Side-chain changes in a minibinder against a LytTR family transcriptional regulator

The surface that the binder covers on this LytTR family transcriptional regulator is assembled from helices, strands and the loops between them. It is rich in arginine, with polar, acidic and hydrophobic side chains set among the positive charges. The binder, a helical protein of 79 residues, meets it mainly with its second and fourth helices.

Target sequence: MRVRLKLNTNRRETVRKTLLGLGVEICDDADLILTEDNYSEGEILCRKDEDYILAPIEDILYVETLGKLVFVYVGNQKYSTKIRLYELERMLPAEKFIRISNSVIIARNAIKKIRPTLGQKFYLTLKNGTVVDVTRTYYCRFKEYYGI

Starting binder sequence: QTVEDVIDDAIGTIREEDEYEANKVYDALEEYLFDYIDGDKEALIEVIGIIKRKAREEKNPEIAERLNELASFLEEHLQ

The predicted pose of the binder on its target:
């Protein structure tokens, strides 16, 4: 049995080791594909210090405009990119990412806690402990997106 | 100062700023507009109308697009 993997990075090596242990051949040209429901294809070209970093879209927690730069957050890492926020909004899968303010786009899977407020806003606690705001402008779309 | 004057002042500032500073001006304007509207449907309709007119008059196509997008977000509150 020959299989091509389309898995997010957090599961890829575990599944690879398991399949190899079962005698499954992993090939980039295989007709059979093993994938997962939430698989995100592609990367964002970023910078950290002097390095170029290819940030897998499935690993992005959120992106934000801060100062004159756009920052891409992956795990506990903070990268910058030349891609503008409005361009990222078009590039990022709409079923997995939502814009929550004029400055922030967030991954659905980055949210740990949603706190409603009295003022038509939400405070979001992310999996990395960061707190971000859903502003009143984006409140209705966020509310509808989550059914809350 | 009228709500239209506030919108005009914000747009004037946005024309002169980079993306980061312009976003801060949009944030402040939007907070002001929601406070002005204060859940009043007639005020919401008034504000939407002003913003759409400013978008039609705007020569900078990026600013015009942002204003139309803002009007669209505000229209969601008419539901």
């Amino acid at each position: 049995m020959r299989v091509r993997l389309k898995l997010n990075t957090n599961r890829r090596e575990t599944v690879r080791k398991t399949l190899l242990g079962l005698g499954v051949e992993i090939c980039d040209d295989a007709d059979l594909i093993l994938t997962e429901d939430n698989y995100s294809e592609g990367e964002i070209l970023c910078r950290k210090d002097e390095d170029y970093i290819l940030a897998p879209i499935e690993d992005i927690l959120y992106v934000e405009t801060l100062g004159k730069l756009v920052f891409v957050y992956v795990g506990n890492q903070k990268y910058s990119t030349k891609i503008r926020l409005y361009e990222l909004e078009r590039m990022l899968p709409a079923e997995k990412f939502i814009r929550i303010s004029n400055s922030v786009i967030i991954a659905r899977n980055a949210i740990k806690k949603i706190r409603p407020t009295l003022g038509q806003k939400f405070y979001l606690t992310l999996k990395n402990g960061t707190v971000v705001d859903v502003t009143r402008t984006y409140y209705c779309r966020f509310k509808e997106y989550y059914g809350i | 100062q009228t709500v239209e004057d506030v919108i005009d002042d914000a747009i004037g500032t946005i024309r002169e700023e980079d993306e980061y500073e312009a976003n801060k001006v949009y944030d402040a304007l939007e907070e002001y507009l929601f406070d002005y509207i204060d859940g009043d449907k007639e005020a919401l309709i008034e504000v939407i109308g002003i913003i759409k007119r400013k978008a039609r008059e705007e020569k900078n196509p990026e600013i015009a697009e942002r204003l139309n997008e803002l009007a669209s977000f505000l229209e969601e509150h008419l539901q």

All structures and effects on binding described here are computed, and none is measured. Each mutant is made from the best design so far, called the baseline, and compared with it.

The first mutant has phenylalanine in place of His77, on the binder's fourth helix, and computed binding goes down. The histidine rests against the target's Cys140. With phenylalanine the binder cannot be placed reliably on the target, so there are no new contacts to explain the loss. The starting design remains the baseline.

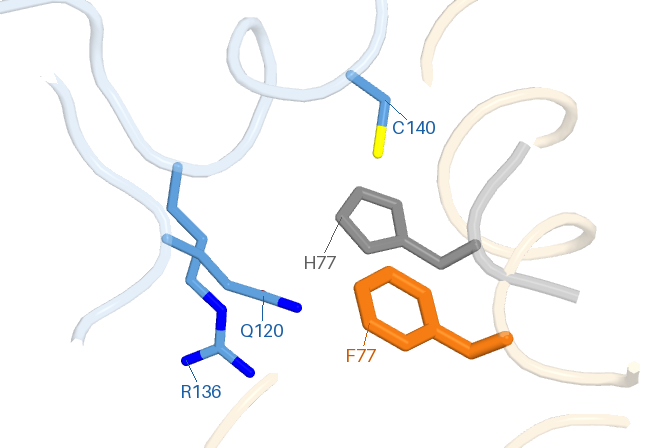
Phenylalanine (orange) in place of the binder's His77 (gray), with the target's Gln120, Arg136 and Cys140 in blue. Dashes in these pictures mark polar contacts in a single prediction; the discussion ignores those that don't recur across predictions.

Alanine in place of Ser72, together with leucine in place of Glu76, is predicted to weaken binding greatly. Both lie on the fourth helix, where Ser72 only grazes the target's Arg141, while Glu76 forms a salt bridge with that arginine and lies against both it and the target's Cys140. Leucine cannot keep the ion pair, but the mutant has no dependable bound structure, and the loss cannot be assigned to either change. Neither is kept.

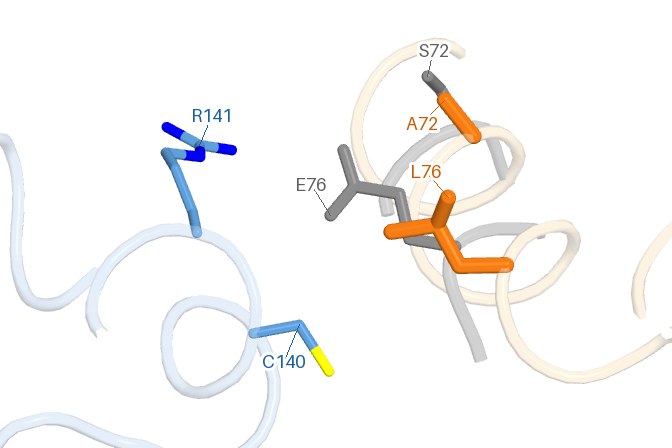
Alanine and leucine in place of the binder's Ser72 and Glu76, beside the target's Cys140 and Arg141.

With glutamine in place of Glu31, on the second helix, the predicted effect is strongly negative. The glutamate pairs with the target's Arg136, and glutamine preserves its shape without its charge. The starting design may depend on that attraction, although the mutant's placement is too uncertain to confirm this. Glu31 stays.

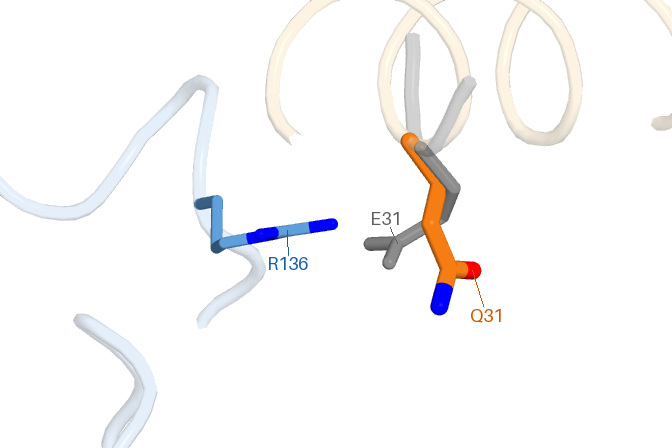
Glutamine in place of the binder's Glu31, laid onto the baseline's pose near the target's Arg136.

Asparagine in place of Phe73, on the fourth helix, is predicted to strengthen binding greatly. The phenyl ring lies against the target's Thr137, Tyr138 and Arg141. The smaller amide still touches the first two and forms a hydrogen bond with the arginine, which suggests that a compact polar group suits this polar site better than a ring.

The rest of the interface adjusts as well. The binder's Glu19 gains contact with the target's Thr65 and a hydrogen bond to the backbone of the target's Tyr86, and the binder's Glu65 also bonds to that tyrosine. Salt bridges are lost from Glu19 to the target's Arg84, and from the binder's Glu31 and Asp35 to the target's Arg136. This mutant becomes the baseline.

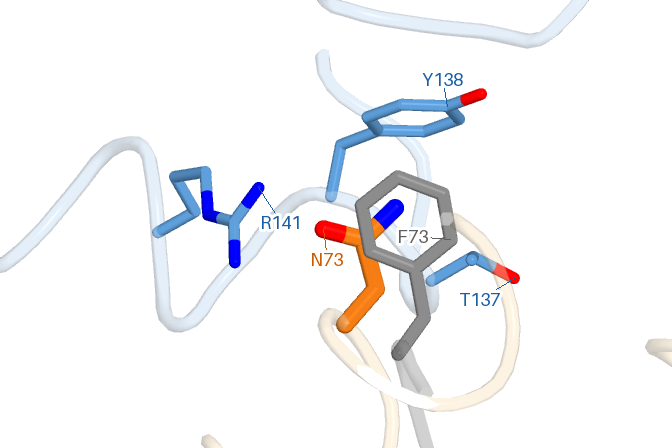
Asparagine in place of the binder's Phe73, among the target's Thr137, Tyr138 and Arg141.

Computed binding goes down with histidine in place of Phe34. This second-helix phenylalanine covers the target's Arg136 and Thr137. Histidine still touches the arginine but trades packing against the threonine for hydrogen bonds to it, including its backbone. Nearby, the binder's Asp35 regains its salt bridge to that arginine, while the binder's His77 loses contact with it. Nonpolar coverage seems to be worth more here than added hydrogen bonds, and Phe34 is retained.

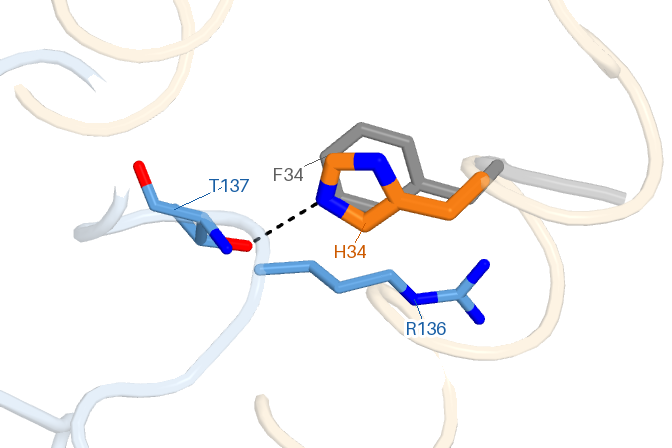
Histidine in place of the binder's Phe34, next to the target's Arg136 and Thr137.

A mutant with tyrosine in place of Glu30 and valine in place of Glu65 is expected to be a much weaker binder. On the second helix, Glu30 forms hydrogen bonds with the target's Asn102 and Thr137. On the fourth, Glu65 both touches and bonds to the target's Tyr86. Removing both carboxylates plausibly undoes polar attachments on each helix, but no reliable complex emerges and the two effects cannot be separated. The baseline stands.

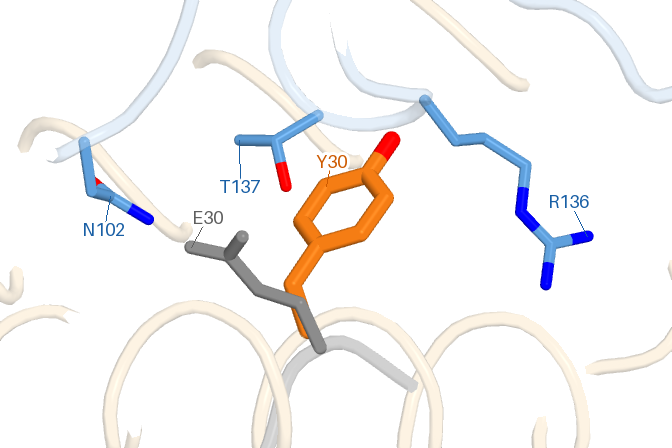
Tyrosine in place of the binder's Glu30, with the target's Asn102, Arg136 and Thr137.

Tryptophan in place of Tyr20, near the start of the second helix, is predicted to be deleterious. Either ring lies across the target's Thr65, Leu66 and Gly67, and the mutant even adds a salt bridge from the binder's Glu69 to the target's Arg141. The contacts do not explain the decline. Tyrosine is kept.

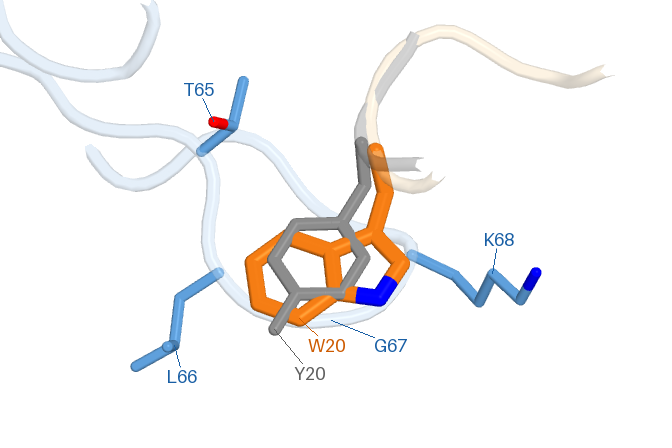
Tryptophan in place of the binder's Tyr20, alongside the target's Thr65, Leu66, Gly67 and Lys68.

Leucine in place of Glu76, now as a single change, makes computed binding go up. In this baseline the glutamate pairs with the target's Arg141 but also sits near the like charge of the target's Glu144. Leucine packs against both and against the target's Cys140, probably relieving repulsion while covering the nonpolar parts of these side chains. The gain comes despite lost contacts between the binder's Asn73 and the target's Tyr138, and between the binder's His77 and the target's Arg136.

Leu76 joins Asn73 in the baseline. Its earlier appearance was alongside Ala72 and with Phe73 still present, and either difference could account for the opposite result.

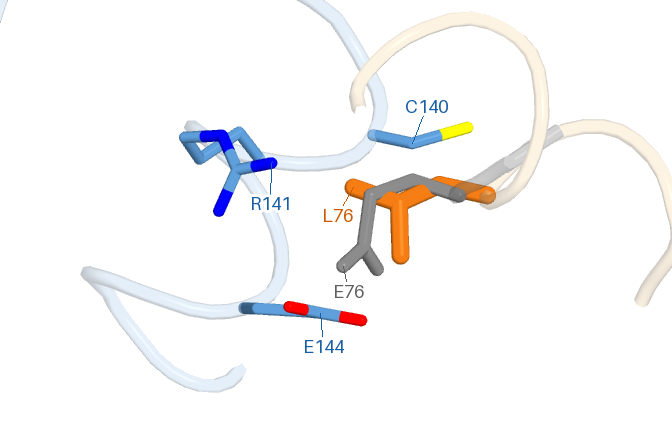
Leucine in place of the binder's Glu76, with the target's Cys140, Arg141 and Glu144.

For isoleucine in place of Tyr20 combined with glutamate in place of Arg66, the predicted effect is strongly negative. The first change removes the ring that covers the target's Thr65 to Gly67. The second replaces a fourth-helix arginine that bonds to the target's Asn102, though close to the positive charge of the target's Arg99. Reversing that charge looks attractive, but the pair yields no trustworthy bound structure, and either change could be responsible. Both are dropped.

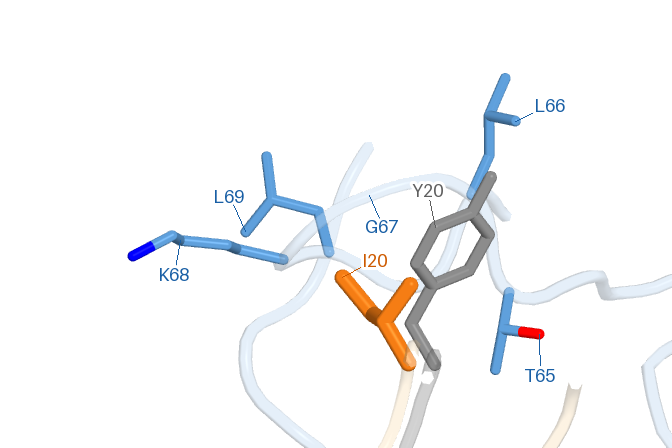
Isoleucine in place of the binder's Tyr20, superimposed on the baseline's pose beside the target's Thr65 to Leu69.

Histidine in place of Tyr26, on the second helix, sends computed binding sharply down. Both side chains merely brush the target's Asn102, so the local contacts explain little. Farther away, the binder's Glu19 loses its packing against the target's Thr65 and Arg84 and its hydrogen bond to the backbone of the target's Leu85, while the binder's Glu31 and Asp35 recover their salt bridges to the target's Arg136. Tyr26, which is retained, may help to seat the helix.

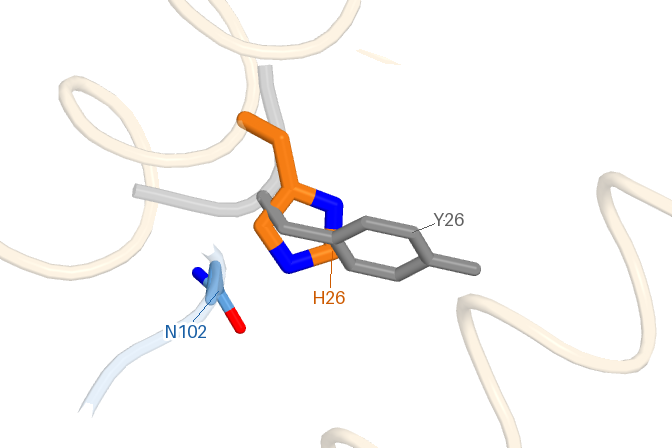
Histidine in place of the binder's Tyr26, near the target's Asn102.

Threonine in place of Glu19 is predicted to weaken binding. In the current baseline this second-helix glutamate lies against the target's Thr65, Arg84 and Leu85, pairs with the charge of that arginine, and forms hydrogen bonds with the target's backbone at Leu85 and Tyr86. Threonine manages only a hydrogen bond to the arginine, presumably because it is too short to reach the backbone. The binder's Tyr20 also loses touch with the target's Thr65, and its Glu62 and Glu65 lose interactions with the target's Tyr86. Salt bridges to the target's Arg136 again return without making up the loss, so Glu19 stays.

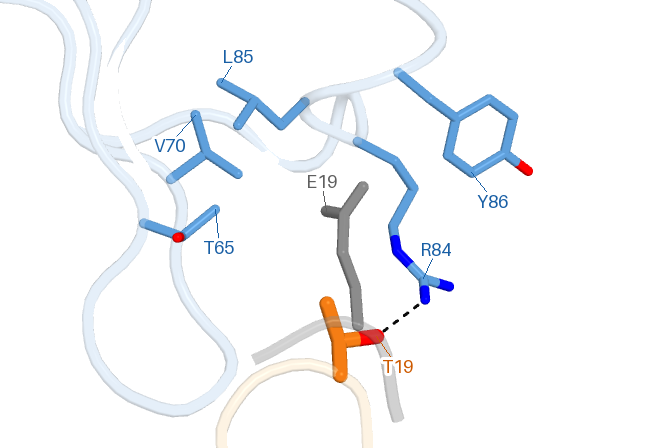
Threonine in place of the binder's Glu19, with the target's Thr65, Val70, Arg84, Leu85 and Tyr86.

Aspartate in place of Glu65, with phenylalanine in place of His77, is predicted to be beneficial. The shorter acid no longer packs against the target's Tyr86, but keeps the hydrogen bond to it and a salt bridge to the target's Arg90. Phenylalanine gives up the histidine's hydrogen bond to the backbone of the target's Arg136 and instead lies against that residue, while still touching the target's Cys140. Both changes enter the baseline.

Neither can be given the credit alone. Phe77 by itself lowers computed binding in the starting design, so any benefit from its packing presumably depends on the other changes, perhaps the adjacent Leu76.

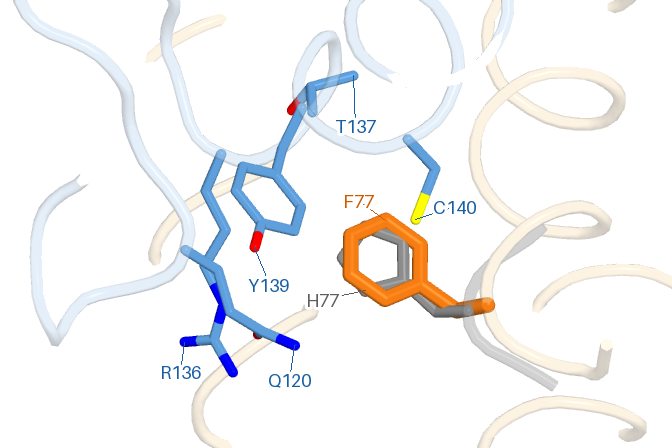
Phenylalanine in place of the binder's His77, with the target's Gln120, Arg136, Thr137, Tyr139 and Cys140.

With aspartate in place of Asn23, the design is expected to be a much weaker binder. This second-helix asparagine touches the target's Asn102 and forms a hydrogen bond with its backbone. Aspartate touches the target's Asn102 and Ser103 but lacks the bond, as would be expected if the amide serves as the donor. The whole binder shifts: its Tyr20 gains contact with the target's Val70 and Arg84, while its Glu19 loses hold of the target's Thr65 and Leu85. The change is set aside.

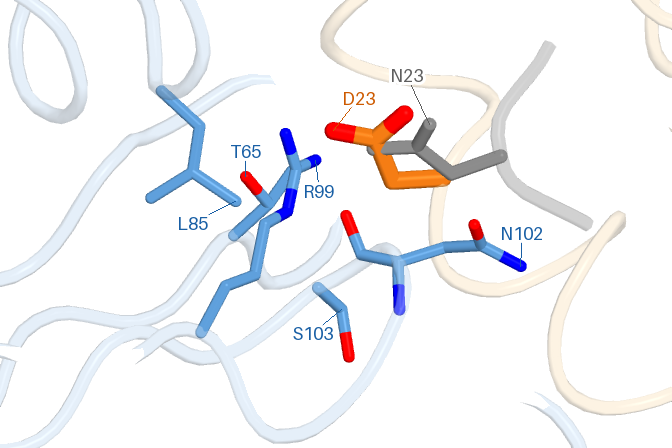
Aspartate in place of the binder's Asn23, with the target's Thr65, Leu85, Arg99, Asn102 and Ser103.

Tyrosine in place of Phe34 and glutamate in place of Phe77 together have a negative predicted effect. Tyrosine covers the target's Arg136 and Thr137 as phenylalanine does. Glutamate still touches the target's Cys140, but meets the arginine through a salt bridge instead of packing. The cost may come from that exchange or from accommodating the tyrosine hydroxyl. Both phenylalanines remain.

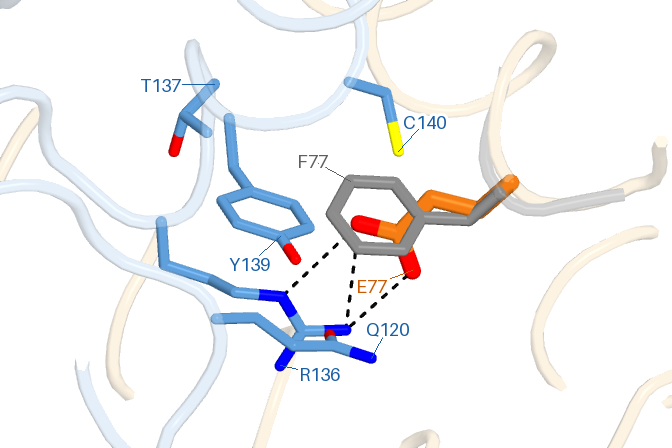
Glutamate in place of the binder's Phe77, near target residues including Arg136 and Cys140.

Computed binding goes down steeply with tyrosine in place of Arg66. The change removes a positive charge from beside the target's Arg99, but it also sacrifices the hydrogen bond to the target's Asn102, which tyrosine scarcely reaches. New contacts appear, including the binder's Tyr20 with the target's Lys68 and the binder's Phe77 with the target's Tyr139, yet the binder's Glu19 again comes away from the target's Thr65 and Leu85. The arginine may help to hold the binder in register, and it is kept.

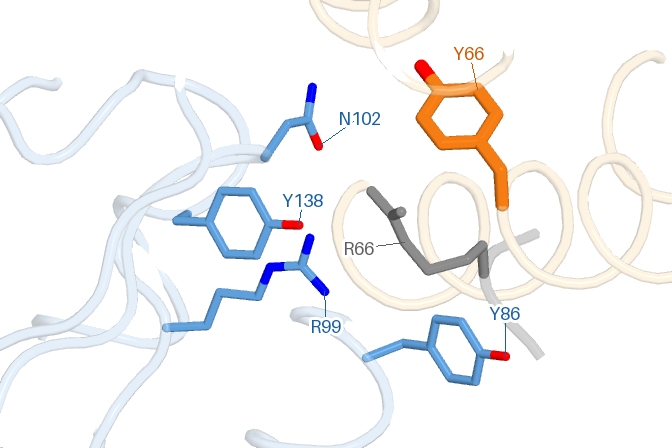
Tyrosine in place of the binder's Arg66, among the target's Tyr86, Arg99, Asn102 and Tyr138.

Alanine in place of Glu62, paired with leucine in place of Phe77, is predicted to be highly deleterious. At one end of the fourth helix, alanine still touches the target's Tyr86 but forfeits a salt bridge to the target's Arg84, and the binder's Asp65 loses its hydrogen bond to that tyrosine. At the other end, leucine loses the target's Arg136 and only skims its Cys140. Some packing is gained in between, but both ends appear to loosen, and the share of each change is unknown. Neither is carried forward.

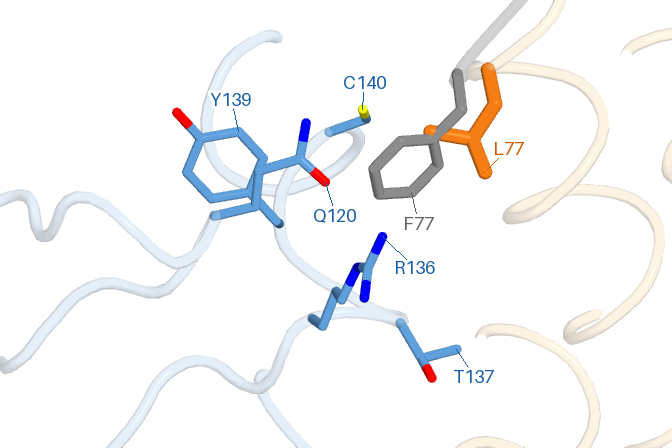
Leucine in place of the binder's Phe77, with target residues including Arg136, Tyr139 and Cys140.

The best design overall has aspartate in place of Glu65, asparagine in place of Phe73, leucine in place of Glu76 and phenylalanine in place of His77. Its interface is modelled with confidence, and it is expected to be a much stronger binder than the starting design.

Final binder sequence: QTVEDVIDDAIGTIREEDEYEANKVYDALEEYLFDYIDGDKEALIEVIGIIKRKAREEKNPEIADRLNELASNLELFLQ

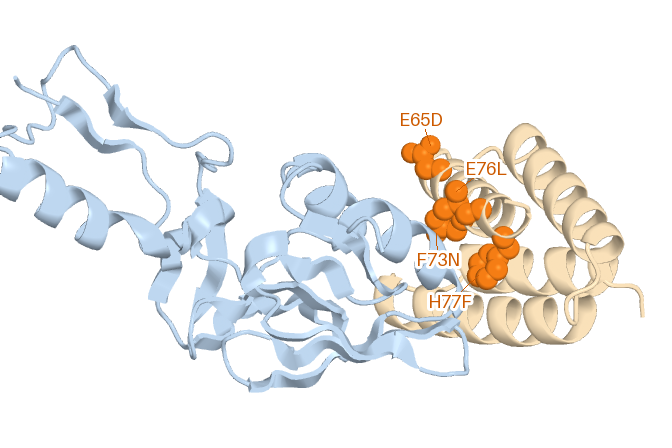
The final complex, with the target in pale blue, the binder in pale orange and the side chains that differ from the start as orange spheres.

On the binder's second helix, the predictions favor Glu19, an acid long enough to reach the target's backbone at Leu85 and Tyr86, and Asn23, an amide that bonds to the backbone of the target's Asn102. The binder's Asp27 and Glu30 add hydrogen bonds to that same asparagine. Among the binder's rings, Tyr20 is preferred to tryptophan, and Tyr26 and Phe34 to histidine.

On the fourth helix, they favor a small polar Asn73 by the target's Thr137, a nonpolar Leu76 against the target's Cys140, Arg141 and Glu144, and Arg66 reaching the target's Asn102. Acids at binder positions 62 and 65, facing the target's Arg84 and Arg90, and phenylalanine at 77 are supported only by paired changes.

The predictions argue against adding acid simply because the target is rich in arginine, against giving up hydrogen bonds to the target's Asn102, and against treating a lightly touching residue as free to change. Extra salt bridges to the target's Arg136 repeatedly fail to compensate for losses elsewhere, and changes that pull the binder's Glu19 from the target's backbone consistently come with lower computed binding.